Designing an antibody against an archaeal PemK/MazF family toxin

The starting design is an antibody Fv that sets acidic loops against a lysine-rich face of its target, an archaeal PemK/MazF family toxin from a type II toxin-antitoxin system. Every structure and outcome here is computed, and none rests on a binding measurement.

Target: MIIMSKPKFVEGDIVYCHLPKKEKAEFMENKLSLLLIKRSYGNFNVCRITKKLWKGVLTFKITNEDLEEGKLKAIPSYVVLEDIFTVNERRFSKRKKGKLKENVLDKIKEEIRKSIV

Starting design: VH: QVQLVQSGAEVKKPGASVKVSCKASGYSFSDDDYHWVRQAPGQGLEWIGKIDVEDDDKHFNQKFEDRATLTVDRSTSTVYMELSSLRSEDTAVYYCAKEFEDALKYWGQGTTVTVSS VL: DIQMTQSPSSLSASVGDRVTITCRTSGNVDDDLAWYQQKPGKAPKLLIYNADTLADAVPSRFSGSGSGTDYTLTISSLQPEDFATYYCQHSYDPPWTFGGGTKVEIK

Co-folded model of the target and the binder:
Amino acid sequence: MIIMSKPKFVEGDIVYCHLPKKEKAEFMENKLSLLLIKRSYGNFNVCRITKKLWKGVLTFKITNEDLEEGKLKAIPSYVVLEDIFTVNERRFSKRKKGKLKENVLDKIKEEIRKSIV
Amino acid sequence: QVQLVQSGAEVKKPGASVKVSCKASGYSFSDDDYHWVRQAPGQGLEWIGKIDVEDDDKHFNQKFEDRATLTVDRSTSTVYMELSSLRSEDTAVYYCAKEFEDALKYWGQGTTVTVSS
Amino acid sequence: DIQMTQSPSSLSASVGDRVTITCRTSGNVDDDLAWYQQKPGKAPKLLIYNADTLADAVPSRFSGSGSGTDYTLTISSLQPEDFATYYCQHSYDPPWTFGGGTKVEIK
Repeated sequence: MIIMSKPKFVEGDIVYCHLPKKEKAEFMENKLSLLLIKRSYGNFNVCRITKKLWKGVLTFKITNEDLEEGKLKAIPSYVVLEDIFTVNERRFSKRKKGKLKENVLDKIKEEIRKSIV
Repeated sequence: QVQLVQSGAEVKKPGASVKVSCKASGYSFSDDDYHWVRQAPGQGLEWIGKIDVEDDDKHFNQKFEDRATLTVDRSTSTVYMELSSLRSEDTAVYYCAKEFEDALKYWGQGTTVTVSS
Repeated sequence: DIQMTQSPSSLSASVGDRVTITCRTSGNVDDDLAWYQQKPGKAPKLLIYNADTLADAVPSRFSGSGSGTDYTLTISSLQPEDFATYYCQHSYDPPWTFGGGTKVEIK
């Protein structure tokens, strides 16, 4: 029997990664991001996490009580639900910064689902 | 490629103020914190403070809080550090640095400030 | 404020030696710890961030380890260009304090 190592990244993990700027041919370098949904070939759907509450933008507020692992440096922080990116795990920071509790991740997914329908 | 270019050397008398500029170029100016660090001759590195250039949110080392001012000019992608009520012990090289994954990855070339009677 | 105790303050070593520098923090920094190299007259250069992650273009002979309050920078095989002063820094809570530095001299 071969013992396989754990997946390096899973849904609910919080990492840094580059996110494209919609209005420019540039990237938002190294932004704190939530791994929302694992996709094929090591891709994930991700949402940006920001320390600022942006007026008129759909966000989900999180605090350190919502984390299973790690610590947010800005309390509260906000998961930006309006912008979902597809990013390959090879572009993530080598070390994760935290992980949301599964029930919190589920609430975030539900909020995104409500915003579509 | 991110580059930070600082203003030139300054010679000041005790009691004066100095304002050091740090012009950022390259990938992205907004969404990041810019830090100021100094190094007195023959001494280690000393963190002065940081500014979030998007919303002007600031944090200071308590030692400098009453004398240091951090500002930003978004139109020129420039951050400024002003230190007032200068003393001889403020003689140092002053660096600006740009944050990356909770570390200071990009550094200016340094600005020598000499305070002498 | 979290205080950083870096040791040794200086060391002498030969090319090819394994060099270990330690950084002890007065409170948990939860792996928010970076290592910098500084040569005379130059700005610091980021070597390691997040305790164990090698920065871009940094040789693999550099490594970081540790957790909580005890962190280590290791140079597995010292090279002539590694003569420099090394600093640790936490980025957990402001202020982002630095260790006192370790000057590495080649015998």

Binder residues carry H: or L: for the heavy or light chain, target residues have no prefix, and numbering is sequential along each chain.

In CDR-H3, H:D102 hydrogen-bonds to Y16 and forms salt bridges with K73 and K97, while H:K98 pairs with E29. CDR-H1 lies along E26, E29 and K31, CDR-H2 meets K51 and K52, and light-chain aspartates reach K71, K73, R95 and K97. Each variant is made from, and compared with, the best design so far, called the template.

Is predicted binding up, down or flat after L:D32F? Up. This CDR-L1 aspartate gives up salt bridges with K73 and K97, and the ring rests against K71 and K73. Elsewhere, H:E54 pairs with K31 and H:E99 with K73, while L:D93 loses K71. Lysine has a long hydrocarbon stem, which plausibly suits an aromatic neighbour. The variant becomes the template.

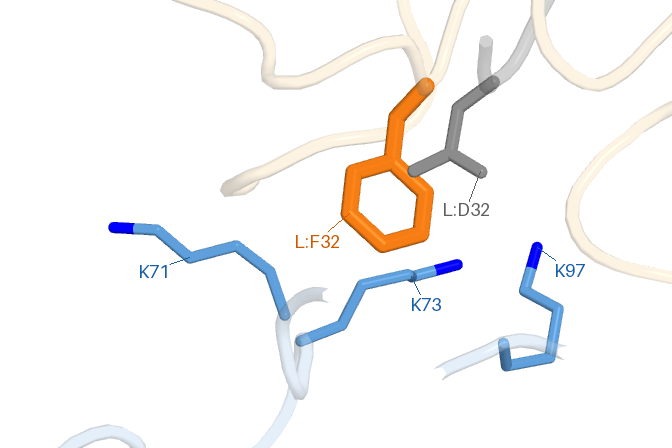
L:D32F beside K71, K73 and K97, with the old side chain gray, the new one orange and target residues blue. Each close-up shows one of several predicted models, with close polar atoms joined by dashes; some don't hold up in repeat predictions, and the text doesn't count them.

Would the binder be expected to bind better or worse after H:Y106A? Neither; it should be similar. This CDR-H3 tyrosine hydrogen-bonds to E29 in the starting design but has no stable target contact in the template, and alanine has none either. The ring seems dispensable, and the template stays.

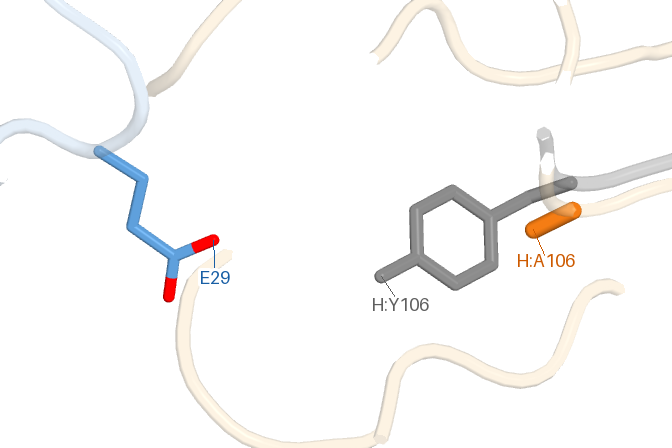
H:Y106A shown with E29.

True or false: relative to the template, L:D52L is predicted to favor binding? True. The CDR-L2 aspartate loses its salt bridge with R95, and leucine finds no lasting partner. The links from L:D31 to R95 and H:E99 to K73 also disappear, so the contacts do not explain the gain. L:L52 is carried forward.

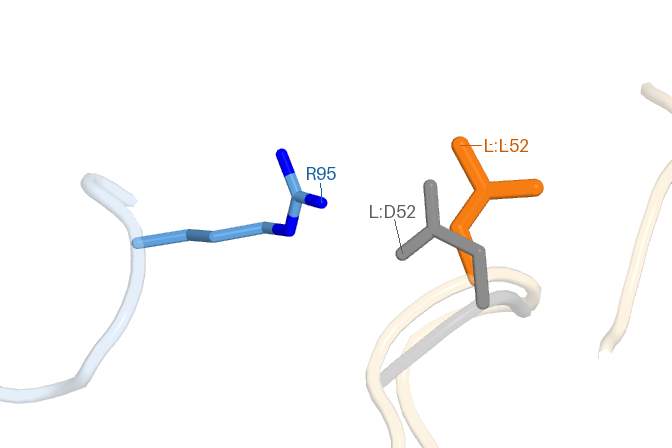
L:D52L shown with R95.

Does H:Y27P send modelled binding up, down or nowhere? Sharply down. The CDR-H1 tyrosine lies against E29, which proline only grazes. New contacts from H:F100 to N30 and L:L52 to R95 do not compensate. Lost packing or a stiffer backbone may be costly in this version of the loop. The template keeps tyrosine.

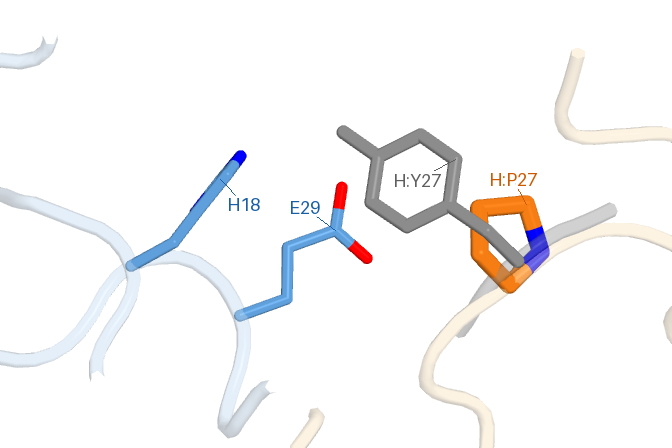
H:Y27P shown with H18 and E29.

Should binding be better or worse after L:F32N? Worse, by prediction. Asparagine trades the ring's contact with K73 for a hydrogen bond to K97. L:D31 regains R95, but H:D55 loses K52, L:D56 loses K94 and L:D30 leaves K71. A small polar group appears to be a poor substitute for the ring, which stays.

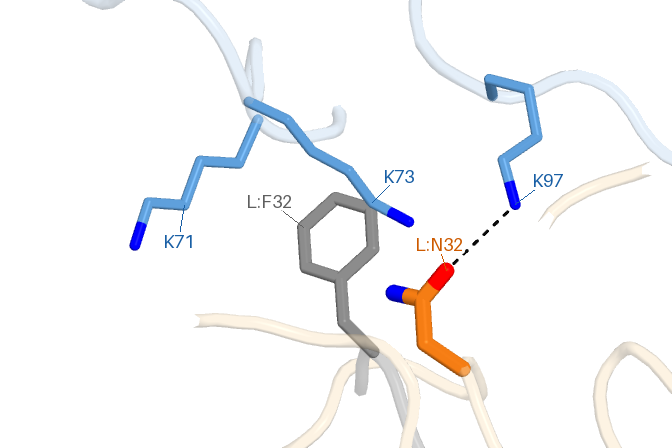
L:F32N shown with K71, K73 and K97.

True or false: H:Y27W, H:F100I, L:T53A and L:A55G together are expected to favor binding? False; they would disfavor it. Tryptophan keeps the contact with E29, and isoleucine in CDR-H3 sits closer against N30. In CDR-L2, L:A53 touches R95 but lacks threonine's hydrogen bond to it and its contact with K94, while L:G55 loses a glancing contact with K94. A looser CDR-L2 could be responsible, but no replacement is isolated. None is kept.

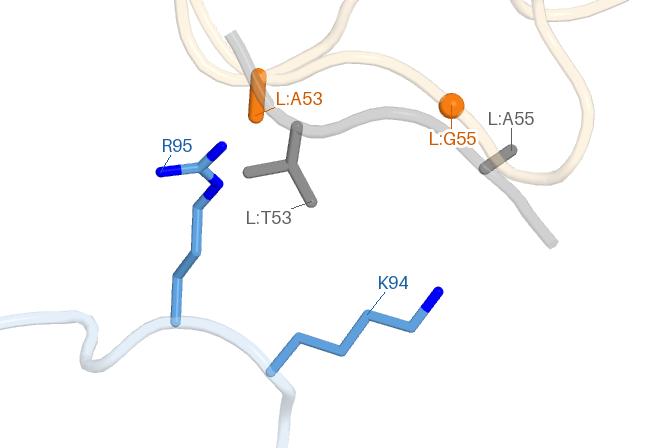
L:T53A and L:A55G shown with K94 and R95.

Up, down or flat: predicted binding after H:S30R? Far down. The CDR-H1 serine just brushes K21, and with arginine the binder cannot be reliably placed on the target. A long positive side chain may crowd or repel that lysine, though there are no new contacts to check. Serine remains.

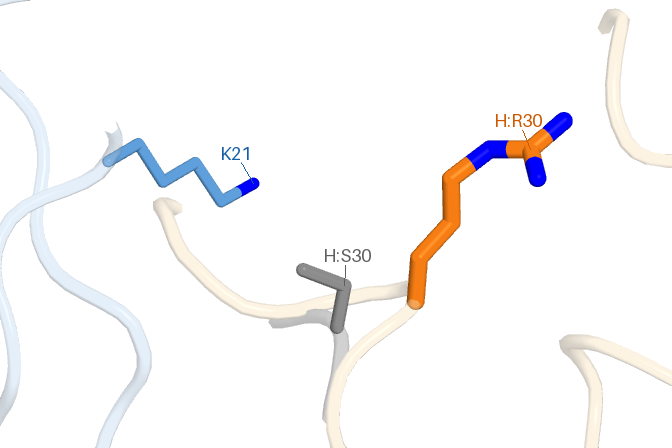
H:S30R shown with K21.

Would modelled binding be better or worse after H:D31Q, H:D32T, H:D52Y and L:Y92E? Much worse, with no dependable binding position. In the template, H:D31 lies against M28 and K31, H:D52 pairs with K51, L:Y92 leans on K73, and H:D32 sits near the like-charged E29. Stripping heavy-chain acids from a basic surface is a plausible cause, but the blame cannot be divided. The template stands.

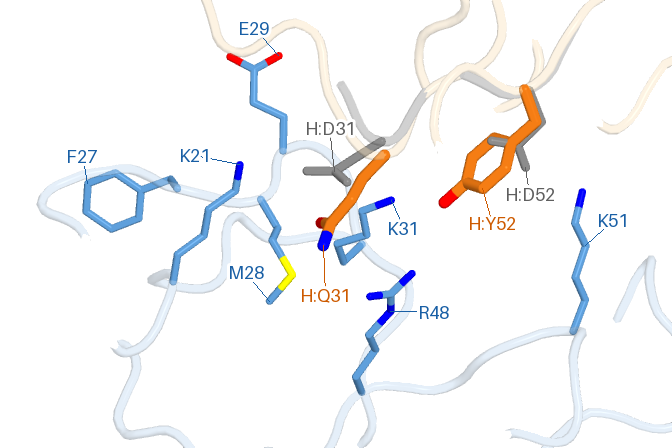
H:D31Q and H:D52Y, laid onto the template's pose, with K21, F27, M28, E29, K31, R48 and K51.

True or false: H:Y27P, H:S28G, L:Y92A and L:P94D together favor predicted binding? True. Proline now rests against E29, while glycine gives up serine's contact there. In CDR-L3, alanine only skims K73, and L:D94 has no consistent partner. L:D31 regains R95 and H:D55 loses K52. Since proline alone does badly, its effect seems to depend on context. A flexible glycine next door might accommodate it, but that is untested. All four replacements enter the template.

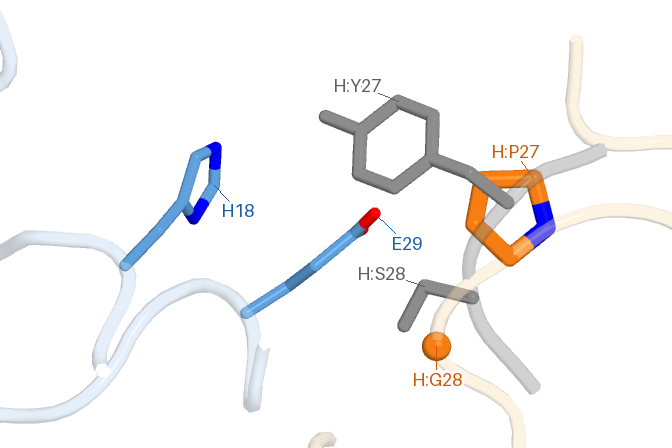
H:Y27P and H:S28G shown with H18 and E29.

Is computed binding up, down or flat after H:P27N, H:D31K, H:D32T and L:D31Q? Down. Asparagine leaves E29. H:K31 keeps the backbone hydrogen bond to K31 and pairs with E26, but loses M28 and brings positive charge near K21. Threonine eases the like-charge encounter with E29 yet drops a hydrogen bond to N30. L:Q31 loses the salt bridge with R95, and H:D52 loses K51. The overall shift toward positive charge may hurt, and the set is dropped.

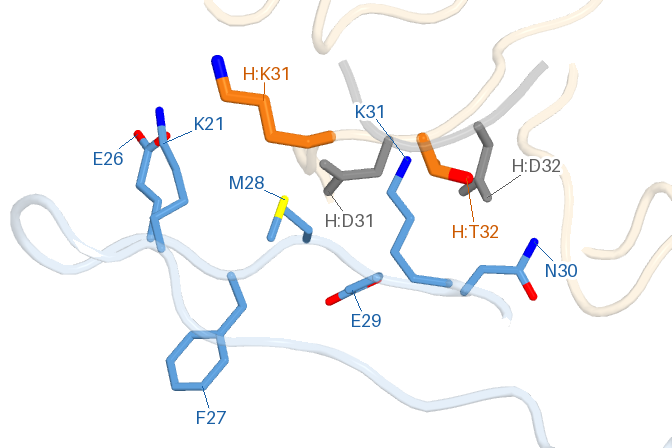
H:D31K and H:D32T shown with K21 and the stretch from E26 to K31.

Would the binder be predicted to do better or worse with H:D102Q? Far worse, and its placement becomes uncertain. This CDR-H3 aspartate holds Y16, K73 and K97 together. Glutamine can hydrogen-bond but is longer and uncharged, so the short acid looks like an anchor. It stays.

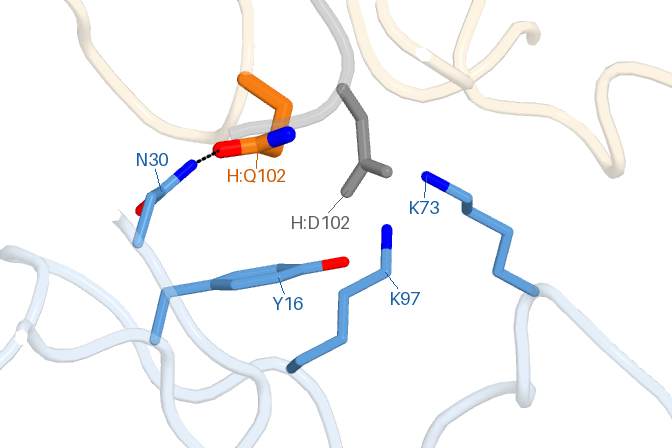
H:D102Q shown with Y16, N30, K73 and K97.

True or false: L:F32E should favor binding in the model? False; it strongly disfavors it. Glutamate forms a salt bridge with K73 but gives up the ring's packing against K73 and K97, and L:D30 leaves K71. Aspartate, asparagine and glutamate all trail phenylalanine here, suggesting that covering the lysine stems matters more than another polar bond. The ring is retained.

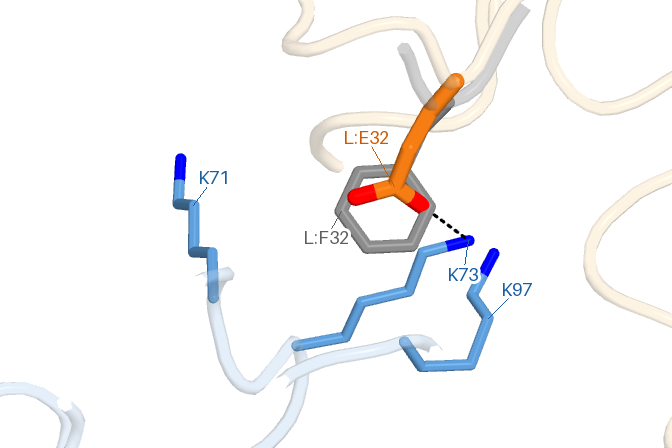
L:F32E shown with K71, K73 and K97.

After H:D33K, is expected binding up, down or flat? Up. This CDR-H1 aspartate has only a faint contact with K51 by now, and lysine makes no persistent one. H:S30 gains a hydrogen bond to K21, and H:D55 pairs with K51, while H:D57 loses K52. The benefit may be indirect, with lysine settling the binder's own acidic loops. H:K33 joins the template.

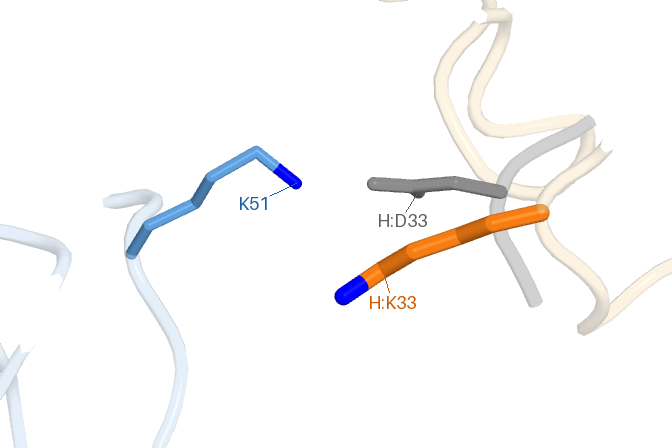
H:D33K shown with K51.

Does H:V53L make predicted binding better or worse? Neither; it is about the same. Both side chains at this CDR-H2 position lack steady contact with the target. H:D57 pairs with K51 and L:F32 touches K97, without a clear benefit. Valine stays.

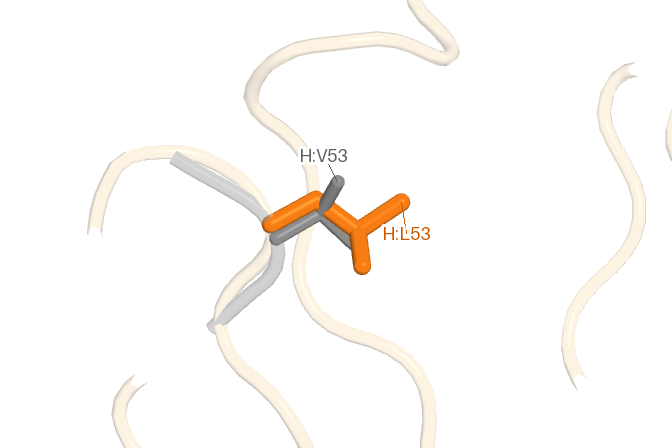
H:V53L, with no target residue close enough to be drawn.

The best design carries H:Y27P, H:S28G, H:D33K, L:D32F, L:D52L, L:Y92A and L:P94D. It is predicted to bind far better than the start, with a confidently modelled interface.

Final design: VH: QVQLVQSGAEVKKPGASVKVSCKASGPGFSDDKYHWVRQAPGQGLEWIGKIDVEDDDKHFNQKFEDRATLTVDRSTSTVYMELSSLRSEDTAVYYCAKEFEDALKYWGQGTTVTVSS VL: DIQMTQSPSSLSASVGDRVTITCRTSGNVDDFLAWYQQKPGKAPKLLIYNALTLADAVPSRFSGSGSGTDYTLTISSLQPEDFATYYCQHSADDPWTFGGGTKVEIK

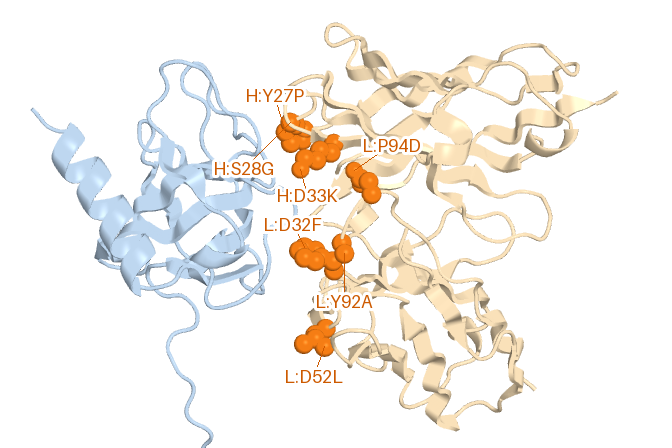
The final complex, with the target pale blue, the binder pale orange and side chains that differ from the start as orange spheres.

Against this target, the predictions favor a short acid at H:102 to engage Y16, K73 and K97, an aromatic ring at L:32 against K73, and a small polar residue at H:30 beside K21. The favored design also keeps H:K98 opposite E29, heavy-chain acids at H:31, H:52, H:54 and H:55 facing K21, K31, R48 and K51, and light-chain acids at L:30, L:31 and L:56 facing K71, R95 and K94, though these are not tested singly.

Not every acid earns its place: leucine is preferred at L:52 and lysine at H:33, while the replacements at H:53 and H:106 matter little. The predictions argue against neutralizing H:D102, placing small polar or acidic side chains at L:32, putting arginine at H:30, removing several interface acids at once, and introducing H:P27 without its accompanying replacements.